# Antibody variants against an HTH HARE-type domain-containing protein

The target is an HTH HARE-type domain-containing protein, whose residues carry no prefix: MVKSPEPSIEPGIHSSKVTERINATALELLKKHANGLRWSELVSMIMDSDPAFHPKTVNGCVWKLVEKYPDRVYKPSKGIFRLLEYK

The starting antibody Fv has heavy (H:) and light (L:) chains, each numbered sequentially: VH: QVQLVQSGAEVKKPGASVKVSCKASGYTSTPAVVHWVRQAPGQGLEWMGRIYETVGFIKYAPRLQDRVTMTRDTSTSTVYMELSSLRSEDTAVYYCARSEPGTPGELYWGQGTTVTVSS VL: DVVMTQSPLSLPVTLGQPASISCKSSQSLQYFEGINLLNWFQQRPGQSPRRLIYEASNRASGVPDRFSGSGSGTDFTLKISRVEAEDVGVYYCMQEFQAPLTFGQGTRLEIK

This is the structural model for those sequences.
């Protein structure tokens, strides 16, 4: 079976806006889940929120979440994300 | 500490629908995800889908997505699973299972609801 | 779909002896930080399932330490160090790596 090529639509601009939407969704989910979320739950919730999101992009965004928002997000234990405001 | 109580057993004819409820009682940490899992007599477990209570996101198993509907009532901490166009192979025990985020290892199961589909 | 294959399907064990159940997945269940999204469940006769192990090797709350999980990627094992009478039932592995979530066929553990 020949795999279809990935759609290409102004990749730079689209990728930036997609990661912004993914990150915004992640932060909103963490805000609504004061006790934190396992990263697998966070990934599955983000994927379930919008069928246009790609697993690789979502995984990459979630993996870098603490790096990108070190003053807002921390990991209380391995595999769990939480907003610092709830600490 | 959390208990899940499901609605009672149902006997249905082919082509009908069934709606099973799953109510959480005791202290519940919201938000939560509720899975539905069924088990045909003498068979293994089949995941039917999940619903996230607070945000309302839903994922159905592809095999069932045309016939299953999951809903929630956050005011009563109750989730529902409705299966339409019932067939004899839908005869099973239907379980709800509730996971609360940030509580690793915790998964609460309802007592199960027997649905029998016979002509 | 990720196919989960358990072996053996029937496991008669002498009381007090160890038991071991294998679960293999059709693709890797490993996520970031080396976390494997593999669960083990126990279903005693006439009861609802109960989670024993999450993320391949972590015991759920209240699970006795005679139960242990191991493995990574595609190959996973549940071990019971000394089988007790209360351990009779069916054991299922389940992957939580991607929807649809899928179970192994089950392993029936019985006392000989």
């Amino acid at each position: 079976m020949v795999k279809s090529p990935e759609p290409s639509i102004e990749p730079g601009i689209h990728s930036s806006k997609v990661t912004e939407r993914i990150n915004a969704t992640a932060l909103e989910l963490l805000k609504k889940h004061a006790n934190g979320l396992r990263w697998s739950e966070l990934v599955s919730m983000i994927m379930d929120s919008d069928p246009a999101f790609h697993p690789k992009t979502v995984n990459g965004c979630v993996w870098k979440l603490v790096e990108k928002y070190p003053d807002r997000v921390y990991k209380p234990s391995k595999g769990i994300f939480r907003l610092l405001e709830y600490k | 500490q959390v208990q899940l109580v499901q609605s009672g057993a149902e006997v249905k004819k082919p082509g009908a629908s069934v709606k099973v409820s799953c109510k959480a009682s005791g202290y519940t940490s919201t938000p939560a995800v509720v899975h539905w899992v069924r088990q045909a007599p003498g068979q293994g477990l089949e995941w039917m889908g999940r619903i996230y209570e607070t945000v309302g996101f839903i994922k159905y198993a592809p095999r069932l997505q045309d016939r299953v509907t999951m809903t929630r009532d956050t005011s009563t901490s109750t989730v529902y699973m409705e299966l339409s166009s019932l067939r004899s192979e839908d005869t099973a025990v239907y379980y709800c299972a509730r996971s609360e985020p940030g509580t690793p290892g915790e998964l609460y199961w309802g007592q199960g609801t027997t649905v029998t589909v016979s002509s | 779909d990720v196919v989960m294959t358990q072996s053996p399907l029937s496991l008669p064990v002498t009381l007090g002896q160890p038991a071991s159940i294998s679960c293999k997945s059709s693709q890797s269940l490993q996520y970031f930080e080396g976390i494997n999204l593999l669960n083990w469940f126990q279903q005693r006769p006439g009861q609802s399932p109960r989670r024993l192990i999450y993320e391949a090797s972590n015991r759920a709350s209240g699970v006795p330490d005679r139960f242990s999980g191991s493995g990574s990627g595609t190959d996973f094992t549940l071990k019971i160090s000394r089988v007790e009478a209360e351990d009779v039932g069916v054991y299922y592995c389940m992957q939580e790596f991607q929807a649809p979530l899928t179970f192994g066929q089950g392993t029936r553990l019985e006392i000989k």

All structures and binding outcomes here are computer predictions, not measurements.

## Round 1: L:Y31E

What happens when L:Tyr31 in CDR-L1 becomes glutamate?

The modelled interaction gets stronger, and this variant becomes the baseline, the design to beat. Both side chains rest against the target's helical Trp39, so this contact does not require an aromatic ring. The contacts do not explain why glutamate does better.

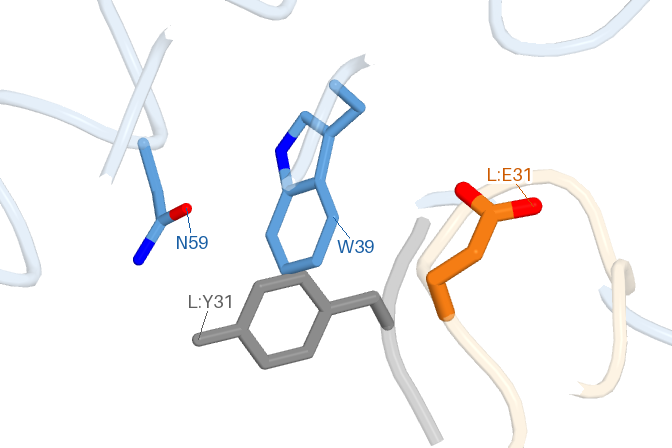
L:Y31E near Trp39 and Asn59, with the old side chain gray, the new one orange and target residues blue. Dashes in these pictures mark polar contacts in a single prediction; the text counts only contacts that most of the models share.

## Round 2: H:P31K and H:P101L

How does the design fare with lysine for H:Pro31 in CDR-H1 and leucine for H:Pro101 in CDR-H3?

It comes out ahead in the prediction, and both changes are kept. Each proline touches His33 in the baseline. H:Lys31 retains that contact, while H:Leu101 lies against Leu37, Glu41 and Met45. Elsewhere, H:Thr54 gains a hydrogen bond to His33, H:Lys59 meets Asp48 and L:Leu37 meets Trp39. Leucine plausibly helps by covering nonpolar surface, though neither change is tested alone.

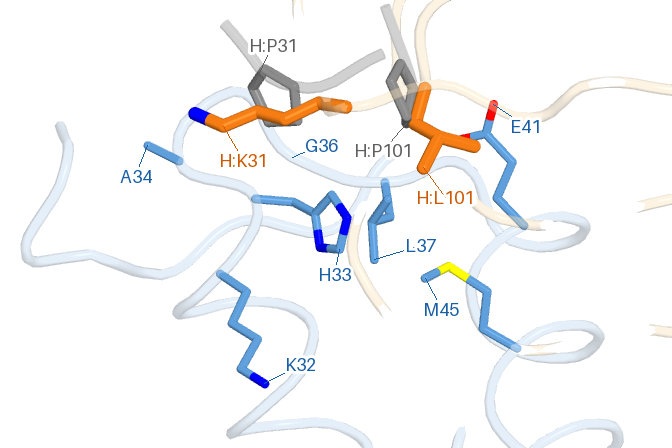
H:P101L and H:P31K with target His33, Leu37, Glu41 and Met45.

## Round 3: H:F57R and H:E100H

What follows from arginine at H:Phe57 in CDR-H2, together with histidine at H:Glu100 in CDR-H3?

The variant is far less likely to bind, by the model, and is dropped. In the baseline, H:Phe57 covers Met45 and Ser49 on a target helix, while H:Glu100 only grazes Glu41. The variant cannot be placed reliably, so its contacts are unknown. A charged group may suit Met45 poorly, but the histidine could also be responsible.

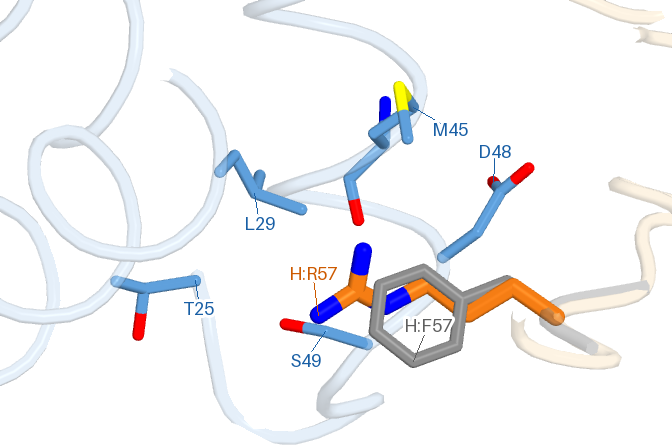
H:F57R, overlaid on the baseline pose, near Met45, Asp48 and Ser49.

## Round 4: L:F97L

Does it matter whether L:Phe97 in CDR-L3 becomes leucine?

The prediction hardly moves, so phenylalanine stays. Its ring touches Trp39, whereas leucine finds no lasting partner. L:Glu33 picks up contact with Trp39, but packing is lost between H:Thr54 and His33, L:Ile35 and Lys78, and L:Leu37 and Trp39. The ring seems dispensable, perhaps because other light-chain residues also cover Trp39.

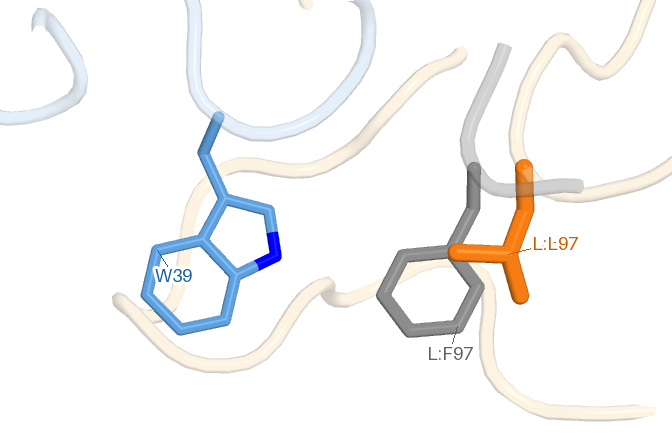
L:F97L beside target Trp39.

## Round 5: H:Y52Q, H:G102R and L:I35D

Suppose H:Tyr52 in CDR-H2 becomes glutamine, H:Gly102 in CDR-H3 arginine, and L:Ile35 in CDR-L1 aspartate. What then?

The modelled interaction gets much weaker, and the baseline stands. Beforehand, the tyrosine touches Met45, the glycine backbone hydrogen-bonds to Glu41, and the isoleucine leans on Lys78. Afterward, no dependable arrangement emerges. Lost nonpolar packing and crowding at the glycine site are both possible causes.

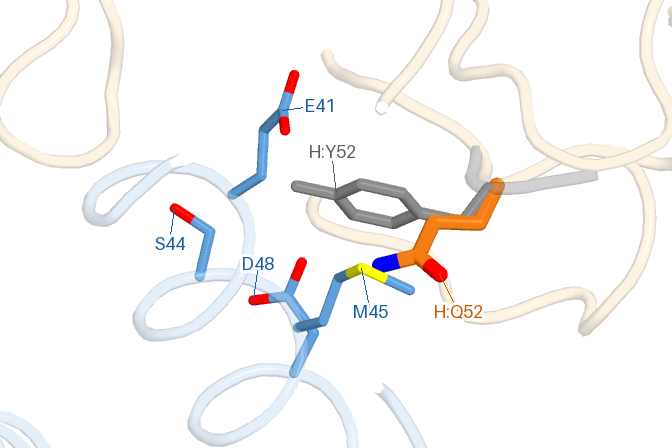
H:Y52Q, superimposed on the baseline pose, with Glu41, Ser44, Met45 and Asp48.

## Round 6: H:E53L

What is the effect of leucine in place of H:Glu53 in CDR-H2?

Binding becomes more likely, by the model, and H:Leu53 joins the baseline. Neither residue touches the target consistently, so direct contacts offer no explanation. Removing a charge or altering the loop's preferred shape might matter, but both ideas are conjecture.

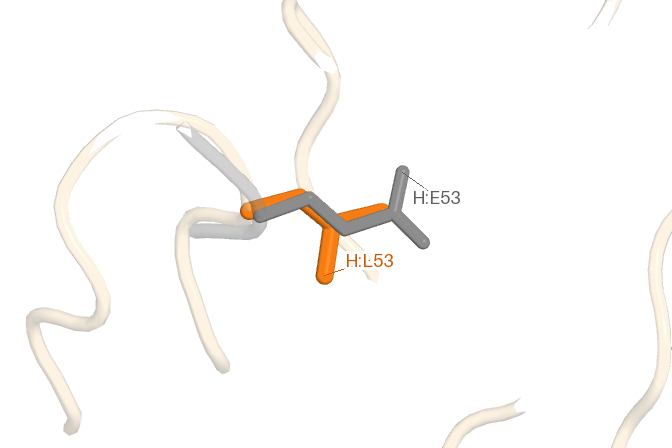
H:E53L, with no target residue close enough to draw.

## Round 7: H:L101Y and L:E31P

How do tyrosine at H:Leu101 in CDR-H3 and proline at L:Glu31 in CDR-L1 perform together?

They fall far behind in the prediction, and neither is kept. Tyrosine touches the same residues as the baseline leucine: His33, Leu37, Glu41 and Met45. Proline keeps Trp39 and adds Asn59. However, the antibody shifts, bringing L:Gln98 against Pro55. H:Lys31 leaves His33, and L:Glu33 loses its salt bridge to Lys75 and its hydrogen bond to the Gly79 backbone. The larger ring, the backbone constraint of proline or both may cause the shift.

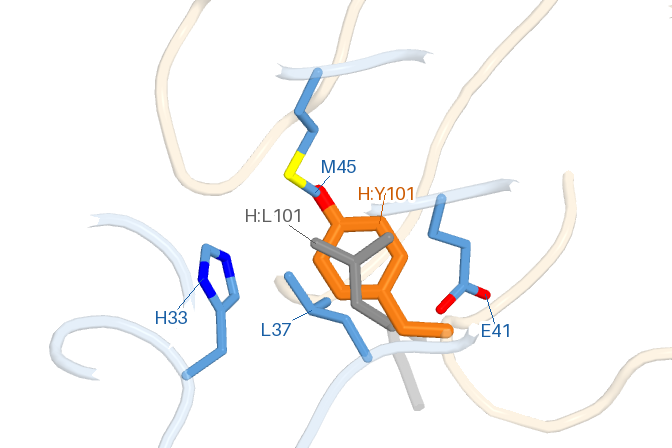
H:L101Y among target His33, Leu37, Glu41 and Met45.

## Round 8: L:E33D

What does shortening L:Glu33 in CDR-L1 to aspartate do?

It leaves predicted binding about level, and glutamate remains. Aspartate preserves the salt bridge to Lys75 and the backbone-mediated hydrogen bonds with Lys78 and Gly79. Its packing moves from Lys75 and Lys78 to Lys78 and Gly79. Either acid apparently reaches this positively charged target loop.

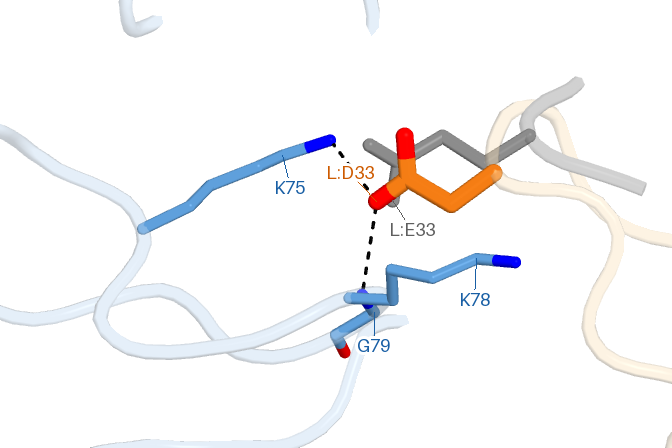
L:E33D with target Lys75, Lys78 and Gly79.

## Round 9: H:K31H

How does histidine compare with H:Lys31 in CDR-H1?

The two roughly tie in the prediction, so lysine is retained. Histidine maintains the contact with His33 and adds a hydrogen bond to the Lys32 backbone. A new hydrogen bond need not bring a net gain, possibly because its partners give up bonds to water.

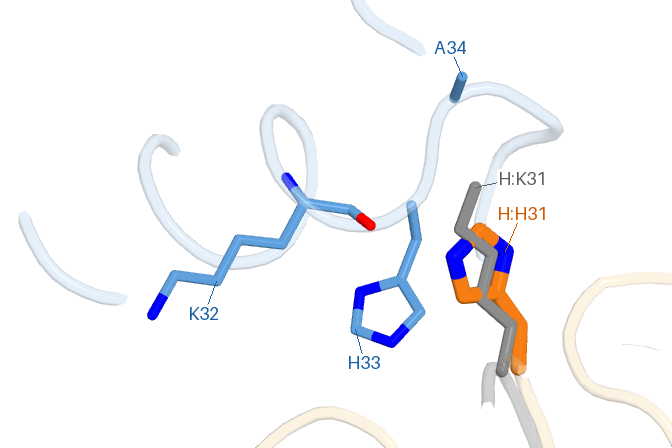
H:K31H beside target Lys32, His33 and Ala34.

## Round 10: H:L101W

What if H:Leu101 in CDR-H3 becomes tryptophan, with nothing else altered?

The modelled interaction weakens sharply, and leucine stays. Tryptophan still meets Leu37, Glu41 and Met45, but no longer His33. Although H:Tyr52 gains contact with Asp48, the H:Gly102 backbone loses its hydrogen bond to Glu41. A bulky ring probably disturbs the loop's fit, a reading consistent with the tyrosine variant in round 7.

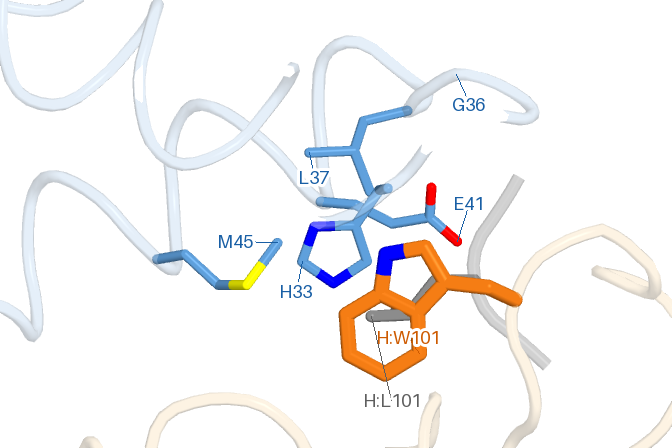
H:L101W with target His33, Leu37, Glu41 and Met45.

## Round 11: H:R50N, H:G102K and H:P104Q

Where does the design land with asparagine for H:Arg50 in CDR-H2, plus lysine for H:Gly102 and glutamine for H:Pro104 in CDR-H3?

It lands far behind in the prediction and is set aside. The baseline has a salt bridge from H:Arg50 to Asp48, a backbone hydrogen bond from H:Gly102 to Glu41, and H:Pro104 against Arg38. The variant yields no trustworthy complex. Replacing glycine and proline could reshape CDR-H3, but no single change can be blamed.

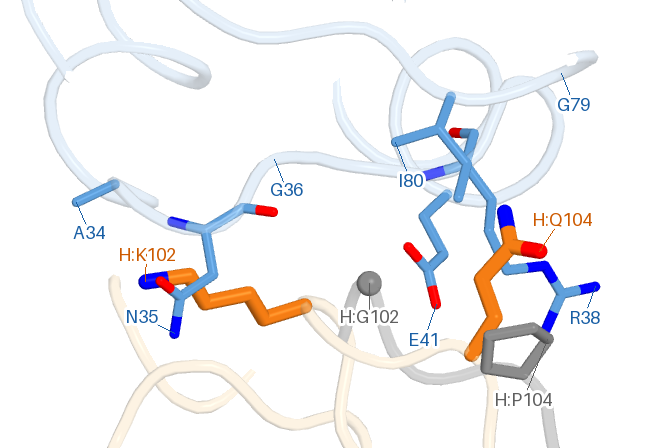
H:G102K and H:P104Q, laid over the baseline pose, near Asn35, Arg38 and Glu41.

## Round 12: H:T54A

What comes of trimming H:Thr54 in CDR-H2 to alanine?

Predicted binding is essentially unchanged, as is the baseline. Threonine sits against His33 and hydrogen-bonds to it, while alanine has no hydroxyl and merely brushes it. This bond to the target loop appears to contribute little.

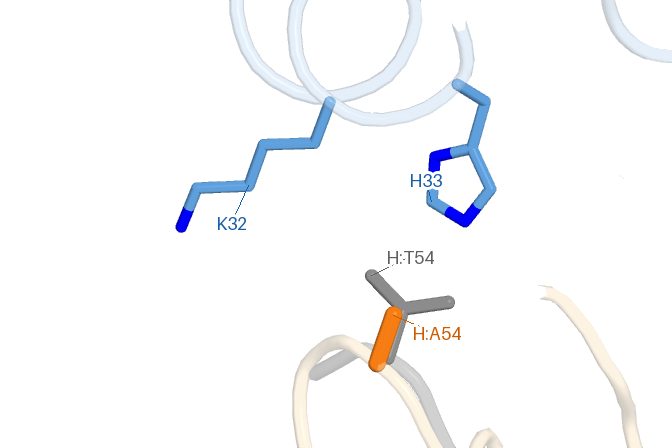
H:T54A near target Lys32 and His33.

## Round 13: H:K59R

Does arginine behave differently from H:Lys59 in CDR-H2?

The model finds the variant about as likely to bind, and it is not adopted. Lysine touches Asp48, and arginine adds a salt bridge to that contact. The extra pairing may be worth little because the charge is unchanged and H:Arg50 already engages Asp48.

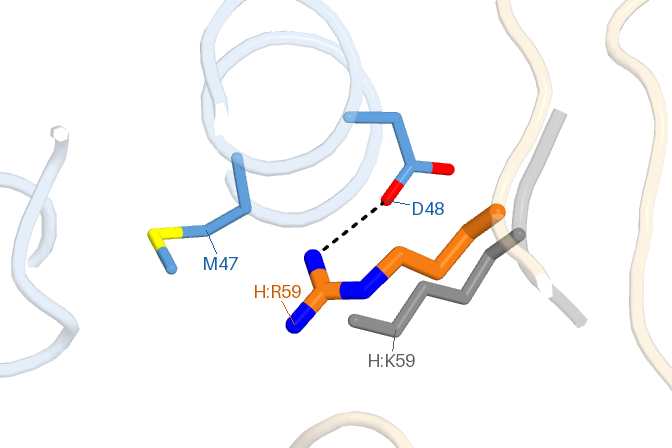
H:K59R beside target Met47 and Asp48.

## Round 14: H:T54D, L:F32A and L:E33D

What results when H:Thr54 in CDR-H2 becomes aspartate while L:Phe32 and L:Glu33 in CDR-L1 become alanine and aspartate?

The modelled interaction holds roughly steady, and none of the changes is carried forward. H:Asp54 keeps the hydrogen bond to His33 without the packing. Where L:Phe32 touches Trp39, Val62 and Trp63, alanine reaches only Trp63. L:Asp33 retains the Lys75 salt bridge and Lys78 contact but loses the hydrogen bonds to Lys78 and Gly79. H:Lys31 gains one to the Lys32 backbone. The lost contacts may be minor, or the effects may offset one another.

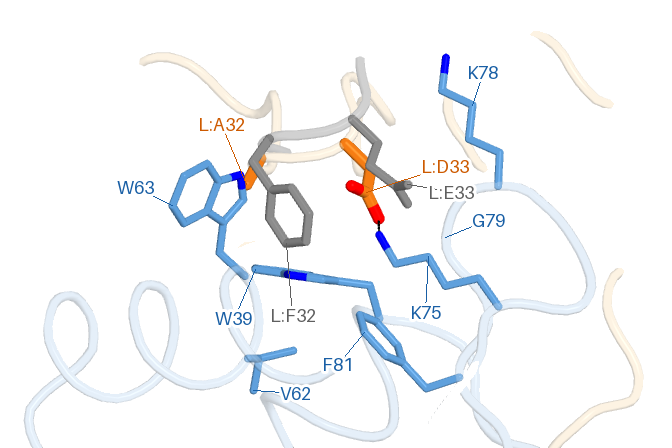
L:E33D and L:F32A with target Trp39, Val62, Trp63, Lys75 and Lys78.

## Round 15: H:G102K and L:E33N

How does the prediction respond to lysine at H:Gly102 in CDR-H3 and asparagine at L:Glu33 in CDR-L1?

The pair comes out behind and is discarded. H:Lys102 lacks glycine's backbone bond to Glu41 and only skims Asn35. Neutral L:Asn33 gives up the salt bridge and hydrogen bonds to the Lys75–Gly79 loop, leaving faint contacts. H:Arg50 gains a hydrogen bond to Ser44, but H:Leu101 parts from Leu37, L:Ile35 from Lys78, and L:Leu37 from Trp39. Losing either the acid or the glycine could account for the decline.

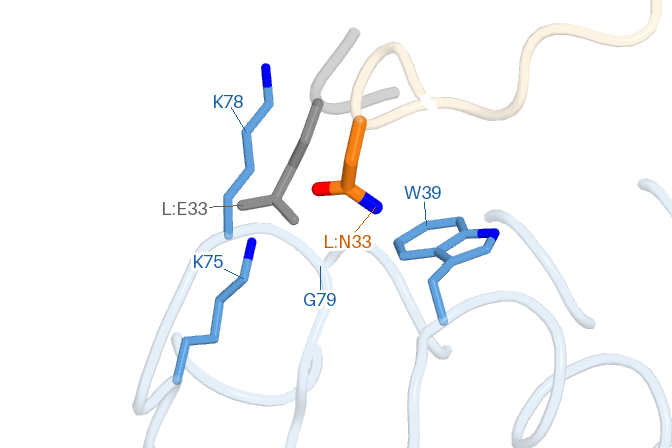
L:E33N with target Trp39, Lys75, Lys78 and Gly79.

## Round 16: L:F32N

What happens if polar asparagine replaces L:Phe32 in CDR-L1?

The prediction is much the same, and the baseline keeps phenylalanine. Asparagine holds on to Trp63 but gives up Trp39 and Val62. Together with the alanine in round 14, this suggests that the ring is optional despite its hydrophobic neighbours.

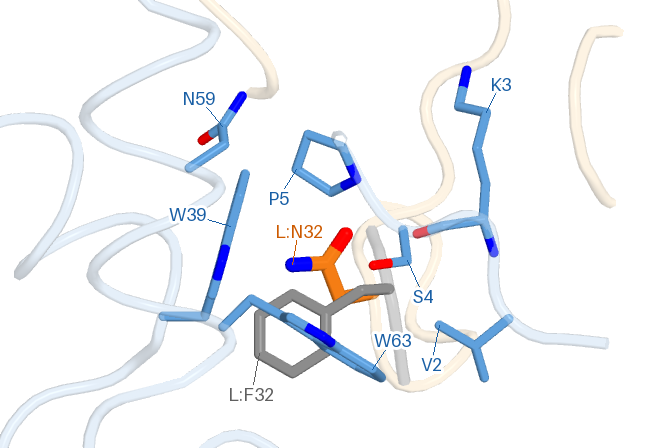
L:F32N near target Trp39, Asn59 and Trp63.

## Round 17: H:Y52A

What does reducing H:Tyr52 in CDR-H2 to alanine bring?

It makes no clear difference to modelled binding, so tyrosine remains. The hydrogen bond and packing with Ser44 disappear, while contact with Met45 survives. Loss of this ring alone is therefore unlikely to explain round 5.

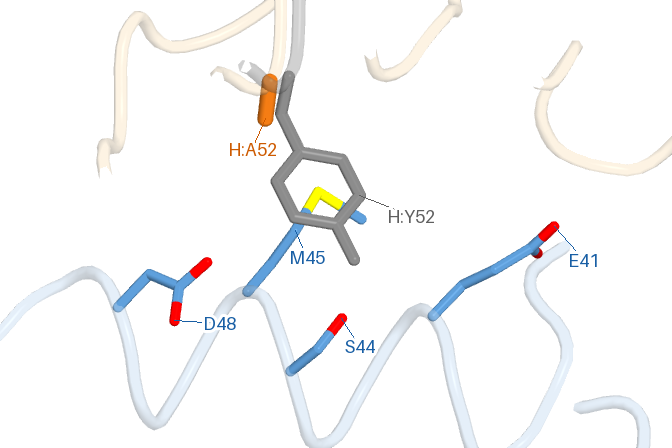
H:Y52A with target Glu41, Ser44, Met45 and Asp48.

## Round 18: H:R50Y, H:T54S and L:E55D

How do tyrosine for H:Arg50 and serine for H:Thr54 in CDR-H2 fare alongside aspartate for L:Glu55 in CDR-L2?

Together they strengthen the modelled interaction, and all three are kept. H:Tyr50 replaces the salt bridge to Asp48 with a hydrogen bond and packing. H:Ser54 preserves threonine's contacts with His33, and L:Asp55 keeps the salt bridge to Arg38. Elsewhere, H:Lys31 bonds to the Lys32 backbone, H:Tyr52 meets Glu41 and L:Phe32 reaches Phe81. H:Lys59 no longer packs against Asp48, though the two form a salt bridge. A better overall fit is plausible, but the credit cannot be divided.

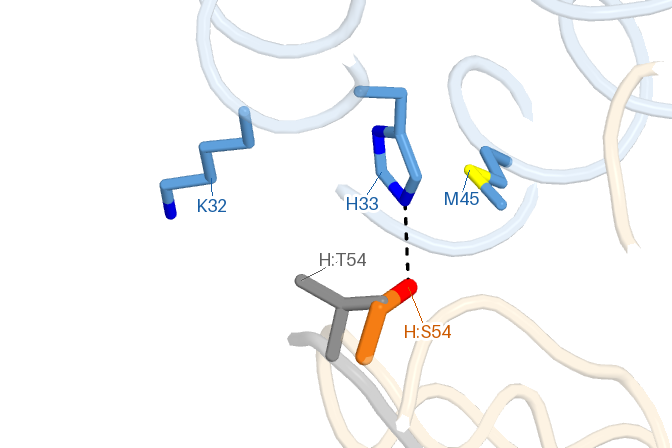
H:T54S near target Lys32, His33 and Met45.

## The best design in the prediction

The round 18 variant finishes far ahead of the start in predicted binding. It carries H:P31K, H:R50Y, H:E53L, H:T54S, H:P101L, L:Y31E and L:E55D, and its interface is modelled with confidence.

Its sequence is: VH: QVQLVQSGAEVKKPGASVKVSCKASGYTSTKAVVHWVRQAPGQGLEWMGYIYLSVGFIKYAPRLQDRVTMTRDTSTSTVYMELSSLRSEDTAVYYCARSELGTPGELYWGQGTTVTVSS VL: DVVMTQSPLSLPVTLGQPASISCKSSQSLQEFEGINLLNWFQQRPGQSPRRLIYDASNRASGVPDRFSGSGSGTDFTLKISRVEAEDVGVYYCMQEFQAPLTFGQGTRLEIK

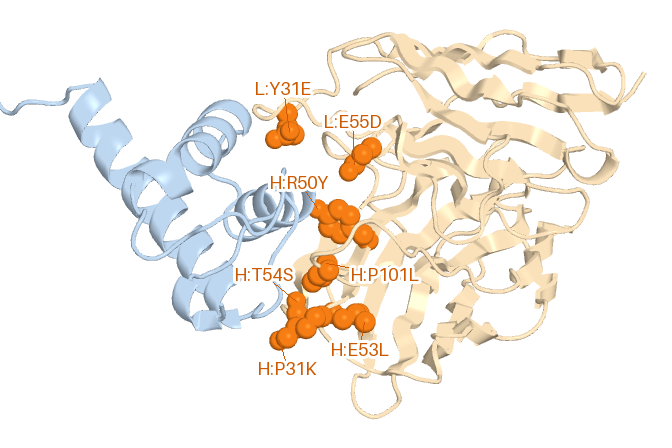
The whole final complex, with the target pale blue, the binder pale orange and side chains that differ from the start as orange spheres.

## What this target wants from a binder

On the heavy chain, the predictions favor a medium-sized aliphatic residue, H:Leu101, against Leu37, Glu41 and Met45, next to H:Gly102, whose backbone bonds to Glu41. Along the target helix, aromatic H:Phe57 covers Met45 and Ser49, while H:Tyr50 and a positive residue at H:59 engage Asp48. Leucine is preferred to glutamate at H:53, for reasons the contacts leave open.

On the light chain, they favor acids facing the target's positive loops: glutamate or aspartate at L:33 for Lys75, and L:Asp55 with L:Glu96 for Arg38, although the need for those last two charges is untested. Beside Trp39, glutamate does better than tyrosine at L:31. The rings of H:Tyr52, L:Phe32 and L:Phe97 are each replaceable, and extra polar bonds from H:31 or H:59 bring no clear gain.

The clearest thing to avoid is a bulky aromatic at H:101, especially tryptophan. The predictions also disfavor long positive side chains at H:102, arginine at H:57, proline at L:31 and loss of the acid at L:33, though each of these is seen only alongside other changes.